Client: The target is the NIF system FeS cluster assembly NifU N-terminal domain-containing protein from unclassified Chloroflexota.

Target sequence: MRRRALTGRDTTPGFLRGGGLTRGFGSDANPRDGDRVKIEVDLEGGVVMAARVTGSGCEVSTKASSALTRLARGRSRGEALSISVADVTGQIGPIDEDHERCVLTAIGALRAAIVDAHVRAIA

Starting nanobody, numbered sequentially: EVQLVESGGGLVQPGRSLTLSCAASGFTSSLIFMGWYRQAPGKQRELVAAIFERFKIYADSVKGRFTISRDNAKNSIYLQMNSLRPEDTALYYCAAFDLSKYHGFYWGQGTQVTVSS

Modelled complex:
Amino acid sequence: MRRRALTGRDTTPGFLRGGGLTRGFGSDANPRDGDRVKIEVDLEGGVVMAARVTGSGCEVSTKASSALTRLARGRSRGEALSISVADVTGQIGPIDEDHERCVLTAIGALRAAIVDAHVRAIA
Amino acid sequence: EVQLVESGGGLVQPGRSLTLSCAASGFTSSLIFMGWYRQAPGKQRELVAAIFERFKIYADSVKGRFTISRDNAKNSIYLQMNSLRPEDTALYYCAAFDLSKYHGFYWGQGTQVTVSS
Repeated sequence: MRRRALTGRDTTPGFLRGGGLTRGFGSDANPRDGDRVKIEVDLEGGVVMAARVTGSGCEVSTKASSALTRLARGRSRGEALSISVADVTGQIGPIDEDHERCVLTAIGALRAAIVDAHVRAIA
Repeated sequence: EVQLVESGGGLVQPGRSLTLSCAASGFTSSLIFMGWYRQAPGKQRELVAAIFERFKIYADSVKGRFTISRDNAKNSIYLQMNSLRPEDTALYYCAAFDLSKYHGFYWGQGTQVTVSS
């Protein structure tokens, strides 16, 4: 017989069920120019199994979002949520200060997609 | 150890408002998703609203009527429920998940919301 505690209690989350990936969709916009990045991820067991860009605006945001999806594949949720601007620029090369927001927009879209996938996995 | 304590449920008439609160403690990470789920009798538990950093997610059935917010100083989330309808009647659960972990999902005990004349 399982004893219940006063703390919040772990239950079997839906996203840990066998045979399934949970897909999440994320979007973020650059507040300066309205460029939008859209990213789709597939999660299984708390790991990013796939990631793809489904919309991006300028050349920098396209490069950043592509690099970001490659960096995210195979990472746990926590690792993927921790990908930094520096991680992205390590892939695509240095960018000027004016384009840092394009990279942040791509990171925001990925973070939103991961959270969306998590939310959809919970029964 | 992680604890979630809900409050604010009750019996209200259609068209009225309620605010649910959930106080959280015991987390060791900053990557905490939090949200509200509900379960009506005979139905599956469903998402109502969730928050992570600046990102908020709402079920289609509550958009425009419900607002989730977070007070980091109190480590709490709130659900402002306006224009309540009988179909909002359910047991509302606070939920939290440490997104840095594979098995970091936690539920509160639930608070009942009943909307009826």

Consultant: All structures and outcomes here are computed predictions, with no experimental check.

Client: What would you expect from E53L in the binder?

Consultant: Weaker binding, probably. The binder's Glu53, in CDR2, forms a salt bridge with the target's Arg111. Leucine has no charge to offer the arginine, and the variant cannot be placed reliably on the target. The starting design remains the incumbent.

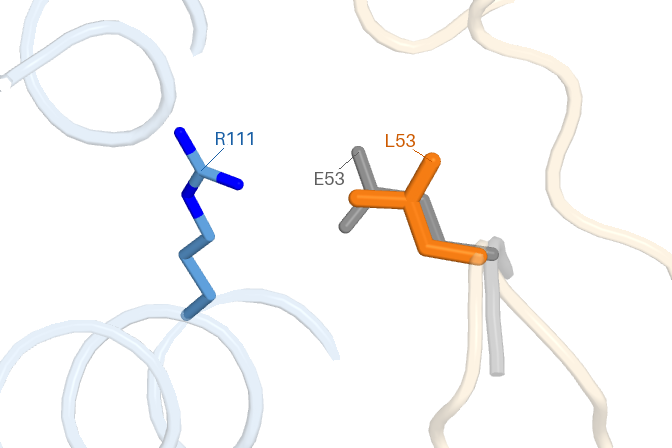
E53L beside the target's Arg111, with the old side chain gray, the new one orange and target residues blue. In every panel, a dashed line is a polar contact in that particular model; some don't hold up in repeat predictions, and the text doesn't count them.

Client: Relative to the incumbent, is L99D a tighter or a looser binder?

Consultant: Looser, by prediction. Leu99 in the binder's CDR3 rests against the target's Arg77, Leu81 and His118, and its backbone hydrogen-bonds to that of Gly78. With aspartate, no dependable pose emerges, perhaps because burying a charge beside Leu81 is costly.

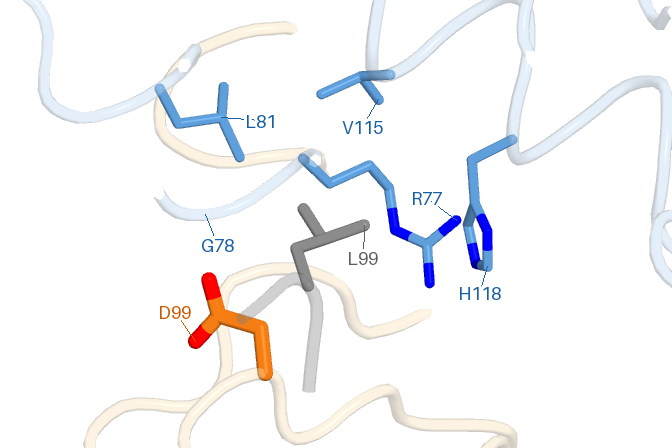
L99D laid onto the earlier pose, with the target's Arg77, Gly78, Leu81, Val115 and His118.

Client: How would you characterise the outcome of S100G?

Consultant: Predicted binding is about unchanged. Serine or glycine, this CDR3 residue only grazes the target's Gly78. Elsewhere, the binder's Tyr37 gains a hydrogen bond to the target's Val119 backbone and its Phe52 meets the target's Arg111, without evident benefit. The mutation is not kept.

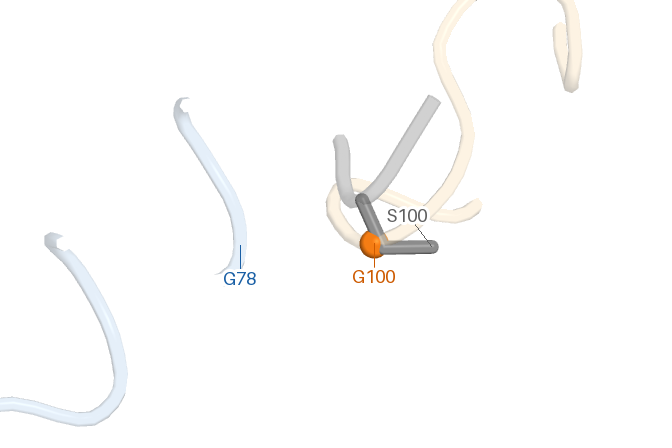
S100G next to the target's Gly78.

Client: Is L99N likely to harm binding?

Consultant: Yes, it is predicted to. Leucine's contacts with the target's Arg77, Leu81 and His118 give way to an uncertain placement. Asparagine is polar but neutral, which suggests that aspartate's charge is not the whole problem at this position.

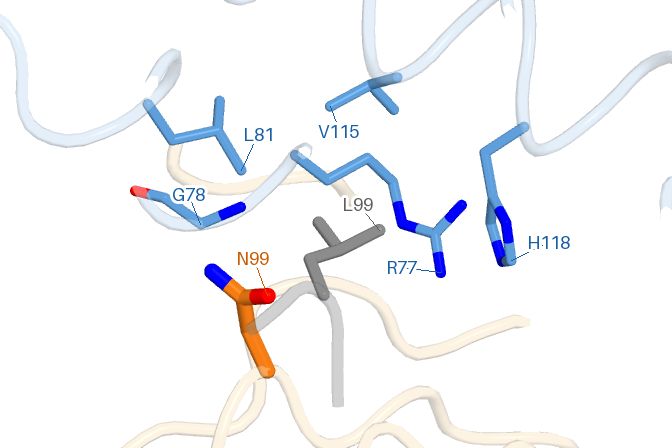
L99N overlaid on the earlier pose, among the target's Arg77, Gly78, Leu81, Val115 and His118.

Client: How does binding shift, if at all, with E53V?

Consultant: It shifts downward in the model. Valine cannot keep the salt bridge to the target's Arg111, and the binding arrangement becomes unclear. Two different hydrophobic replacements fare alike, pointing to the lost carboxylate as the likely cause.

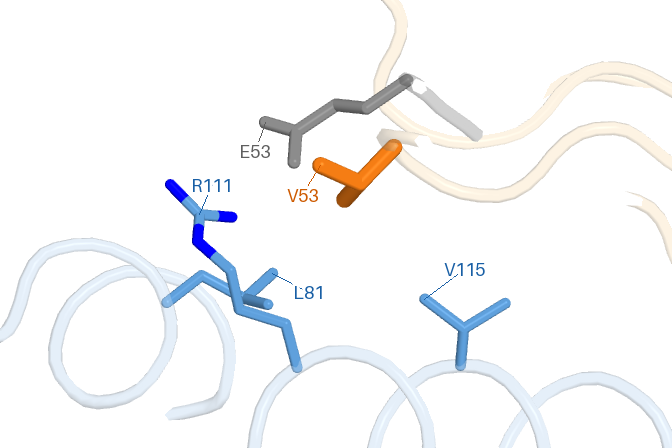
E53V set onto the earlier pose, near the target's Leu81, Arg111 and Val115.

Client: Does L99G sacrifice binding strength?

Consultant: Yes, predicted strength drops, and the pose is in doubt. Glycine could in principle still make the backbone hydrogen bond to the target's Gly78, but it has no side chain to cover Leu81 and His118. All three replacements are consistent with a need for nonpolar bulk here.

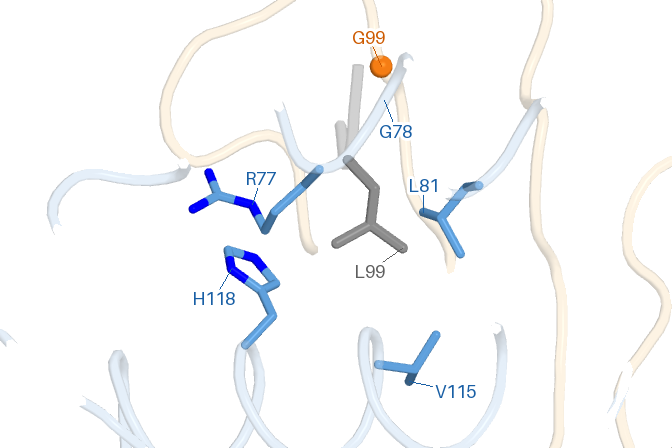
L99G with the target's Arg77, Gly78, Leu81, Val115 and His118.

Client: What should I expect from F55E?

Consultant: Expect weaker binding. The binder's Phe55, in CDR2, lies over Gly108 and Ala112 on a target helix, where small residues leave room for a flat ring. Glutamate puts a charge on that nonpolar patch, which may be why no convincing complex is found.

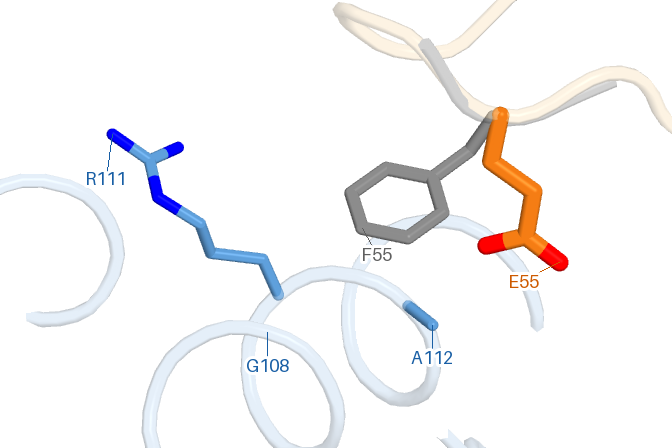
F55E superimposed on the earlier pose, by the target's Gly108, Arg111 and Ala112.

Client: Is F33Q+F55S tighter or looser than the incumbent?

Consultant: It is modelled as looser. The binder's Phe33, in CDR1, touches the target's His118 and Val119, while Phe55 covers Gly108 and Ala112. Both rings become polar side chains and the placement turns unreliable. Because they change together, neither mutation can be singled out.

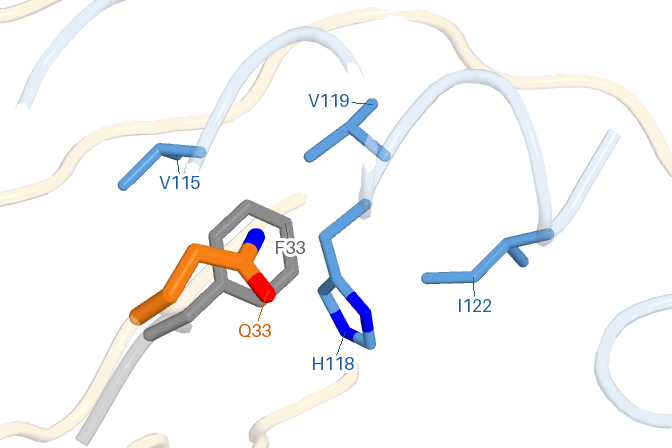
F33Q with the target's Val115, His118, Val119 and Ile122.

Client: Characterise the binding outcome of F97L.

Consultant: Impaired, according to the prediction. Phe97 in the binder's CDR3 sits against the target's Arg77 and His118, both of a kind that pairs well with aromatic rings. Leucine yields no trustworthy pose, so hydrophobicity alone seems insufficient, and the ring's reach or flat face may matter.

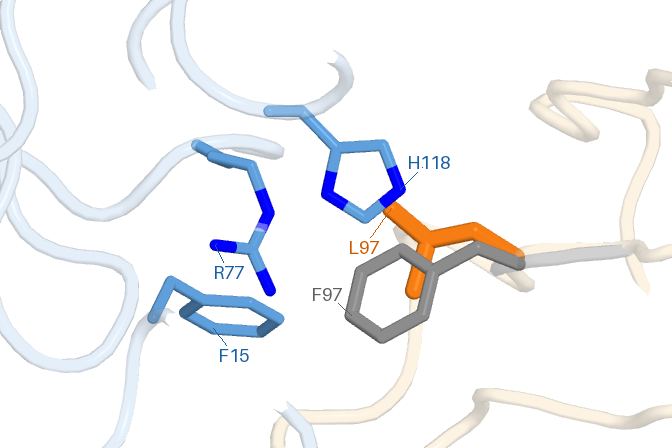
F97L laid onto the earlier pose, with the target's Phe15, Arg77 and His118.

Client: Is F52L+L99G likely to be harmful?

Consultant: Yes, weaker binding is expected. The binder's Phe52, in CDR2, contacts the target's Leu81 and Val115, and Leu99 also leans on Leu81. With both altered, the model cannot settle on a complex. L99G is unfavorable alone, so this says little about F52L.

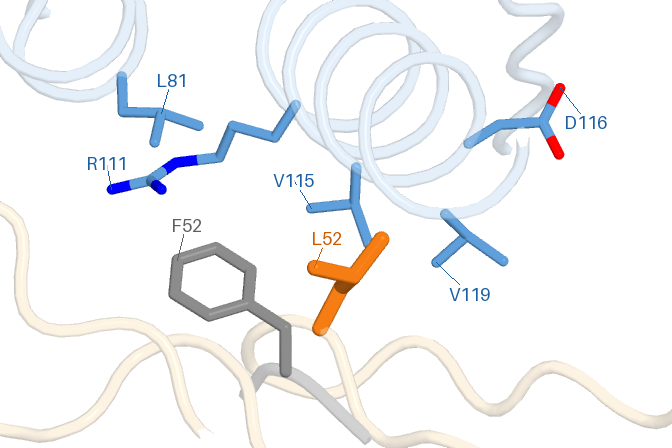
F52L overlaid on the earlier pose, with the target's Leu81, Arg111, Val115, Asp116 and Val119.

Client: Can you tell me how binding shifts, if at all, with F52L alone?

Consultant: The computed shift is downward. Phenylalanine's fit against the target's Leu81 and Val115 is replaced by a doubtful pose. As at binder position 97, a smaller, branched side chain apparently cannot fill in for the ring.

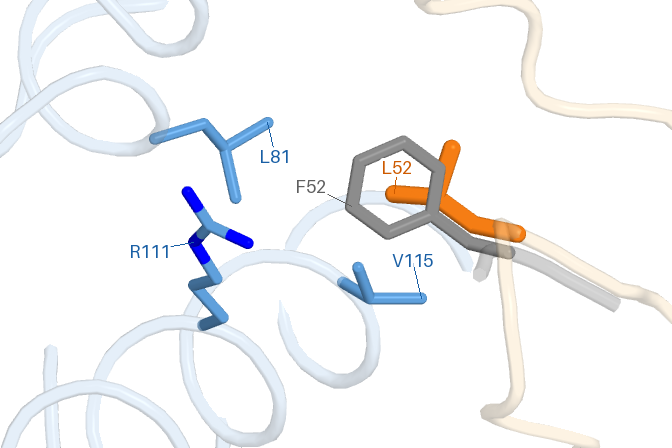
F52L beside the target's Leu81, Arg111 and Val115.

Client: Does H103E+F105E sacrifice binding strength?

Consultant: No, predicted strength improves, and this variant becomes the incumbent. In the binder's CDR3, His103 has no stable target contact and Phe105 touches the target's Ile122; neither glutamate has a steady partner. The pose shifts, so that the binder's Tyr37 hydrogen-bonds to the target's Val119 backbone, its Ala50 meets Val119, and its Phe52 meets Arg111. Meanwhile its Phe97 and Lys101 lose their packing and hydrogen bond, respectively, with the target's Arg77.

These contacts do not clearly explain the gain, since two of the new ones also appear with S100G. Added negative charge may suit this arginine-rich target, but the two mutations cannot be credited separately.

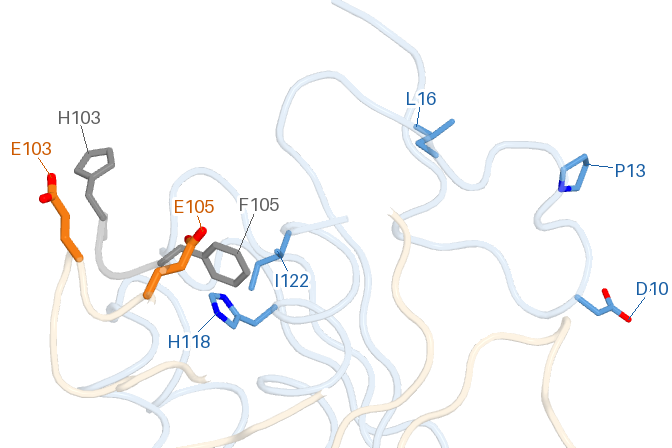
H103E+F105E with the target's Asp10, Pro13, Leu16, His118 and Ile122.

Client: What would you expect if F55P were applied to this incumbent?

Consultant: Expect much weaker binding. The binder's Phe55 now covers the target's Asp28 as well as Gly108 and Ala112. Proline leaves no credible pose. Like glutamate and serine it lacks the aromatic surface, and its constrained backbone may also distort CDR2.

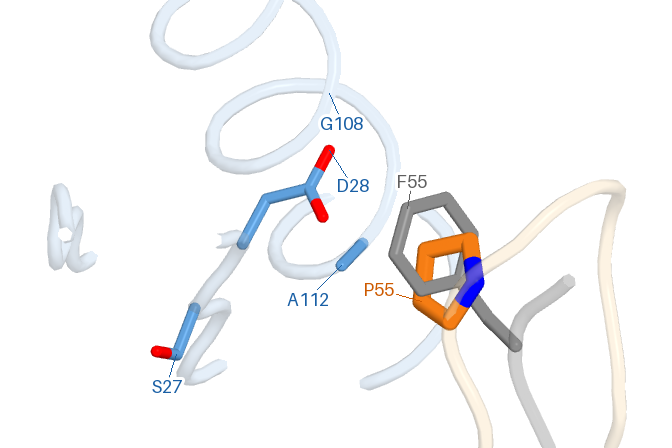
F55P near the target's Ser27, Asp28, Gly108 and Ala112.

Client: Against the incumbent, is E53D tighter or looser?

Consultant: Looser in the prediction, although aspartate keeps the salt bridge to the target's Arg111. The pose moves: the binder's Leu31 reaches the target's Leu81, and its Leu99 gains packing with Arg77 and a backbone hydrogen bond with Gly78. However, the target's Val119 loses its hydrogen bond from the binder's Tyr37 and its contacts with Leu47 and Ala50. Plausibly, the shorter side chain holds the bridge only by pulling the binder out of a better fit.

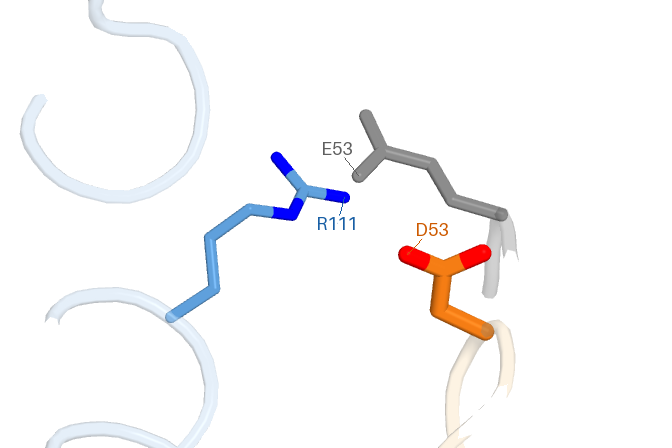
E53D beside the target's Arg111.

Client: How would you describe the outcome of F52L+E53D?

Consultant: Predicted binding is severely impaired. In the incumbent, Phe52 lies against the target's Arg111 and Val115 while Glu53 pairs with that same arginine. Shrinking both leaves the complex unresolved. Each mutation is also unfavorable separately, and together they may undermine the hold around Arg111.

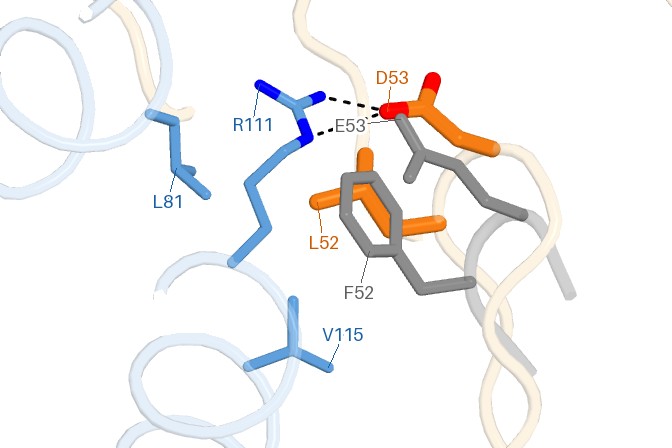
F52L+E53D with the target's Leu81, Arg111 and Val115.

Client: Is K101E likely to harm binding?

Consultant: No, it is predicted to help, and it joins the incumbent. Lys101 in the binder's CDR3 only brushes the target's Arg77, and glutamate makes no lasting contact. Yet the pose adjusts, and Arg77 gains a salt bridge with the binder's Glu103 and packing from its Leu99. Removing a nearby positive charge probably makes that arginine easier to approach.

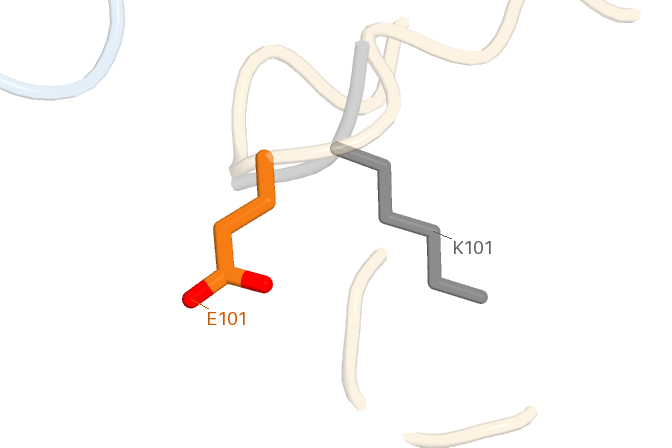
K101E, with no target residue close enough to be drawn.

Client: Which way does binding shift, if at all, with R54G?

Consultant: Sharply downward, by prediction. The binder's Arg54, in CDR2, forms a salt bridge with Asp28 on a target strand. Glycine has no persistent contact, the pose changes, and the binder's Leu99 comes away from the target's Arg77. The bridge looks like an anchor, though glycine's flexibility could contribute to the loss. The incumbent keeps Arg54.

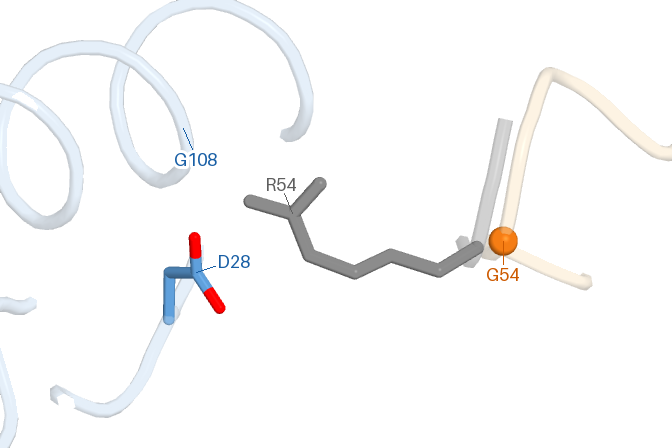
R54G near the target's Asp28 and Gly108.

Client: Does F33V sacrifice binding strength?

Consultant: No, modelled strength improves, and the mutation is kept. The binder's Phe33 touches the target's Val115, His118 and Val119, whereas valine touches only Val115. As the binder resettles, its Leu31 meets the target's Leu81, its Phe97 meets Val119, and its Tyr58 gains a backbone hydrogen bond to Arg120. A smaller, still hydrophobic side chain may let the surrounding surface fit more closely.

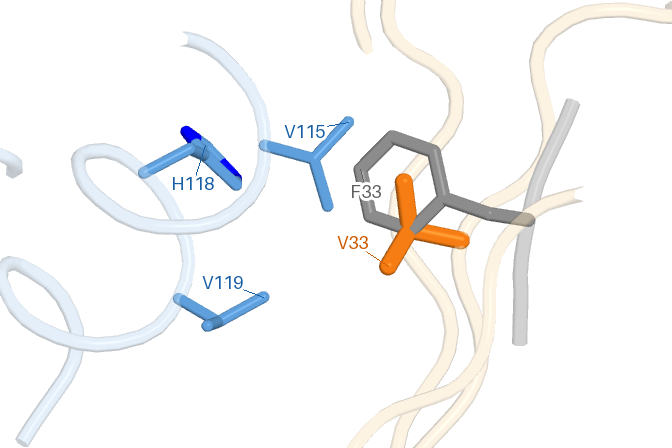
F33V with the target's Val115, His118 and Val119.

Client: Which design is best overall?

Consultant: The one carrying F33V+K101E+H103E+F105E. It is predicted to bind far better than the start, with a confidently modelled interface.

Final sequence: EVQLVESGGGLVQPGRSLTLSCAASGFTSSLIVMGWYRQAPGKQRELVAAIFERFKIYADSVKGRFTISRDNAKNSIYLQMNSLRPEDTALYYCAAFDLSEYEGEYWGQGTQVTVSS

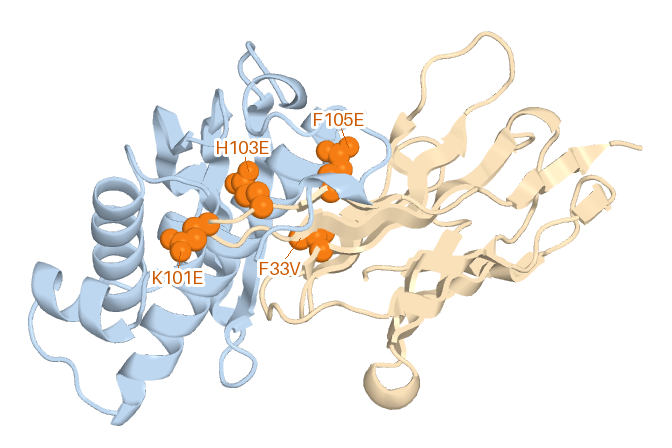
The whole final complex, with the target pale blue, the binder pale orange and side chains that differ from the start as orange spheres.

Client: What does this target want from a binder?

Consultant: The predictions favor hydrophobic cover over the target's helical surface from Gly108 to Ile122, together with Leu81. On the binder, that means aromatic rings at 52, 55 and 97, leucine at 99, and valine in preference to phenylalanine at 33. The binder's Ile57 and framework residues Tyr37, Leu47 and Trp107 extend the cover, though no variant probes them.

They also favor three salt bridges, from the binder's Glu53, Arg54 and Glu103 to the target's Arg111, Asp28 and Arg77, respectively. An acidic CDR3 seems helpful even where it makes no direct contact, although the individual worth of Glu103 and Glu105 is unresolved.

For predicted affinity, avoid polar residues or glycine at binder position 99, leucine at 52 or 97, and loss of the ring at 55. Keep the arginine at 54, and at 53 keep glutamate's length as well as its charge.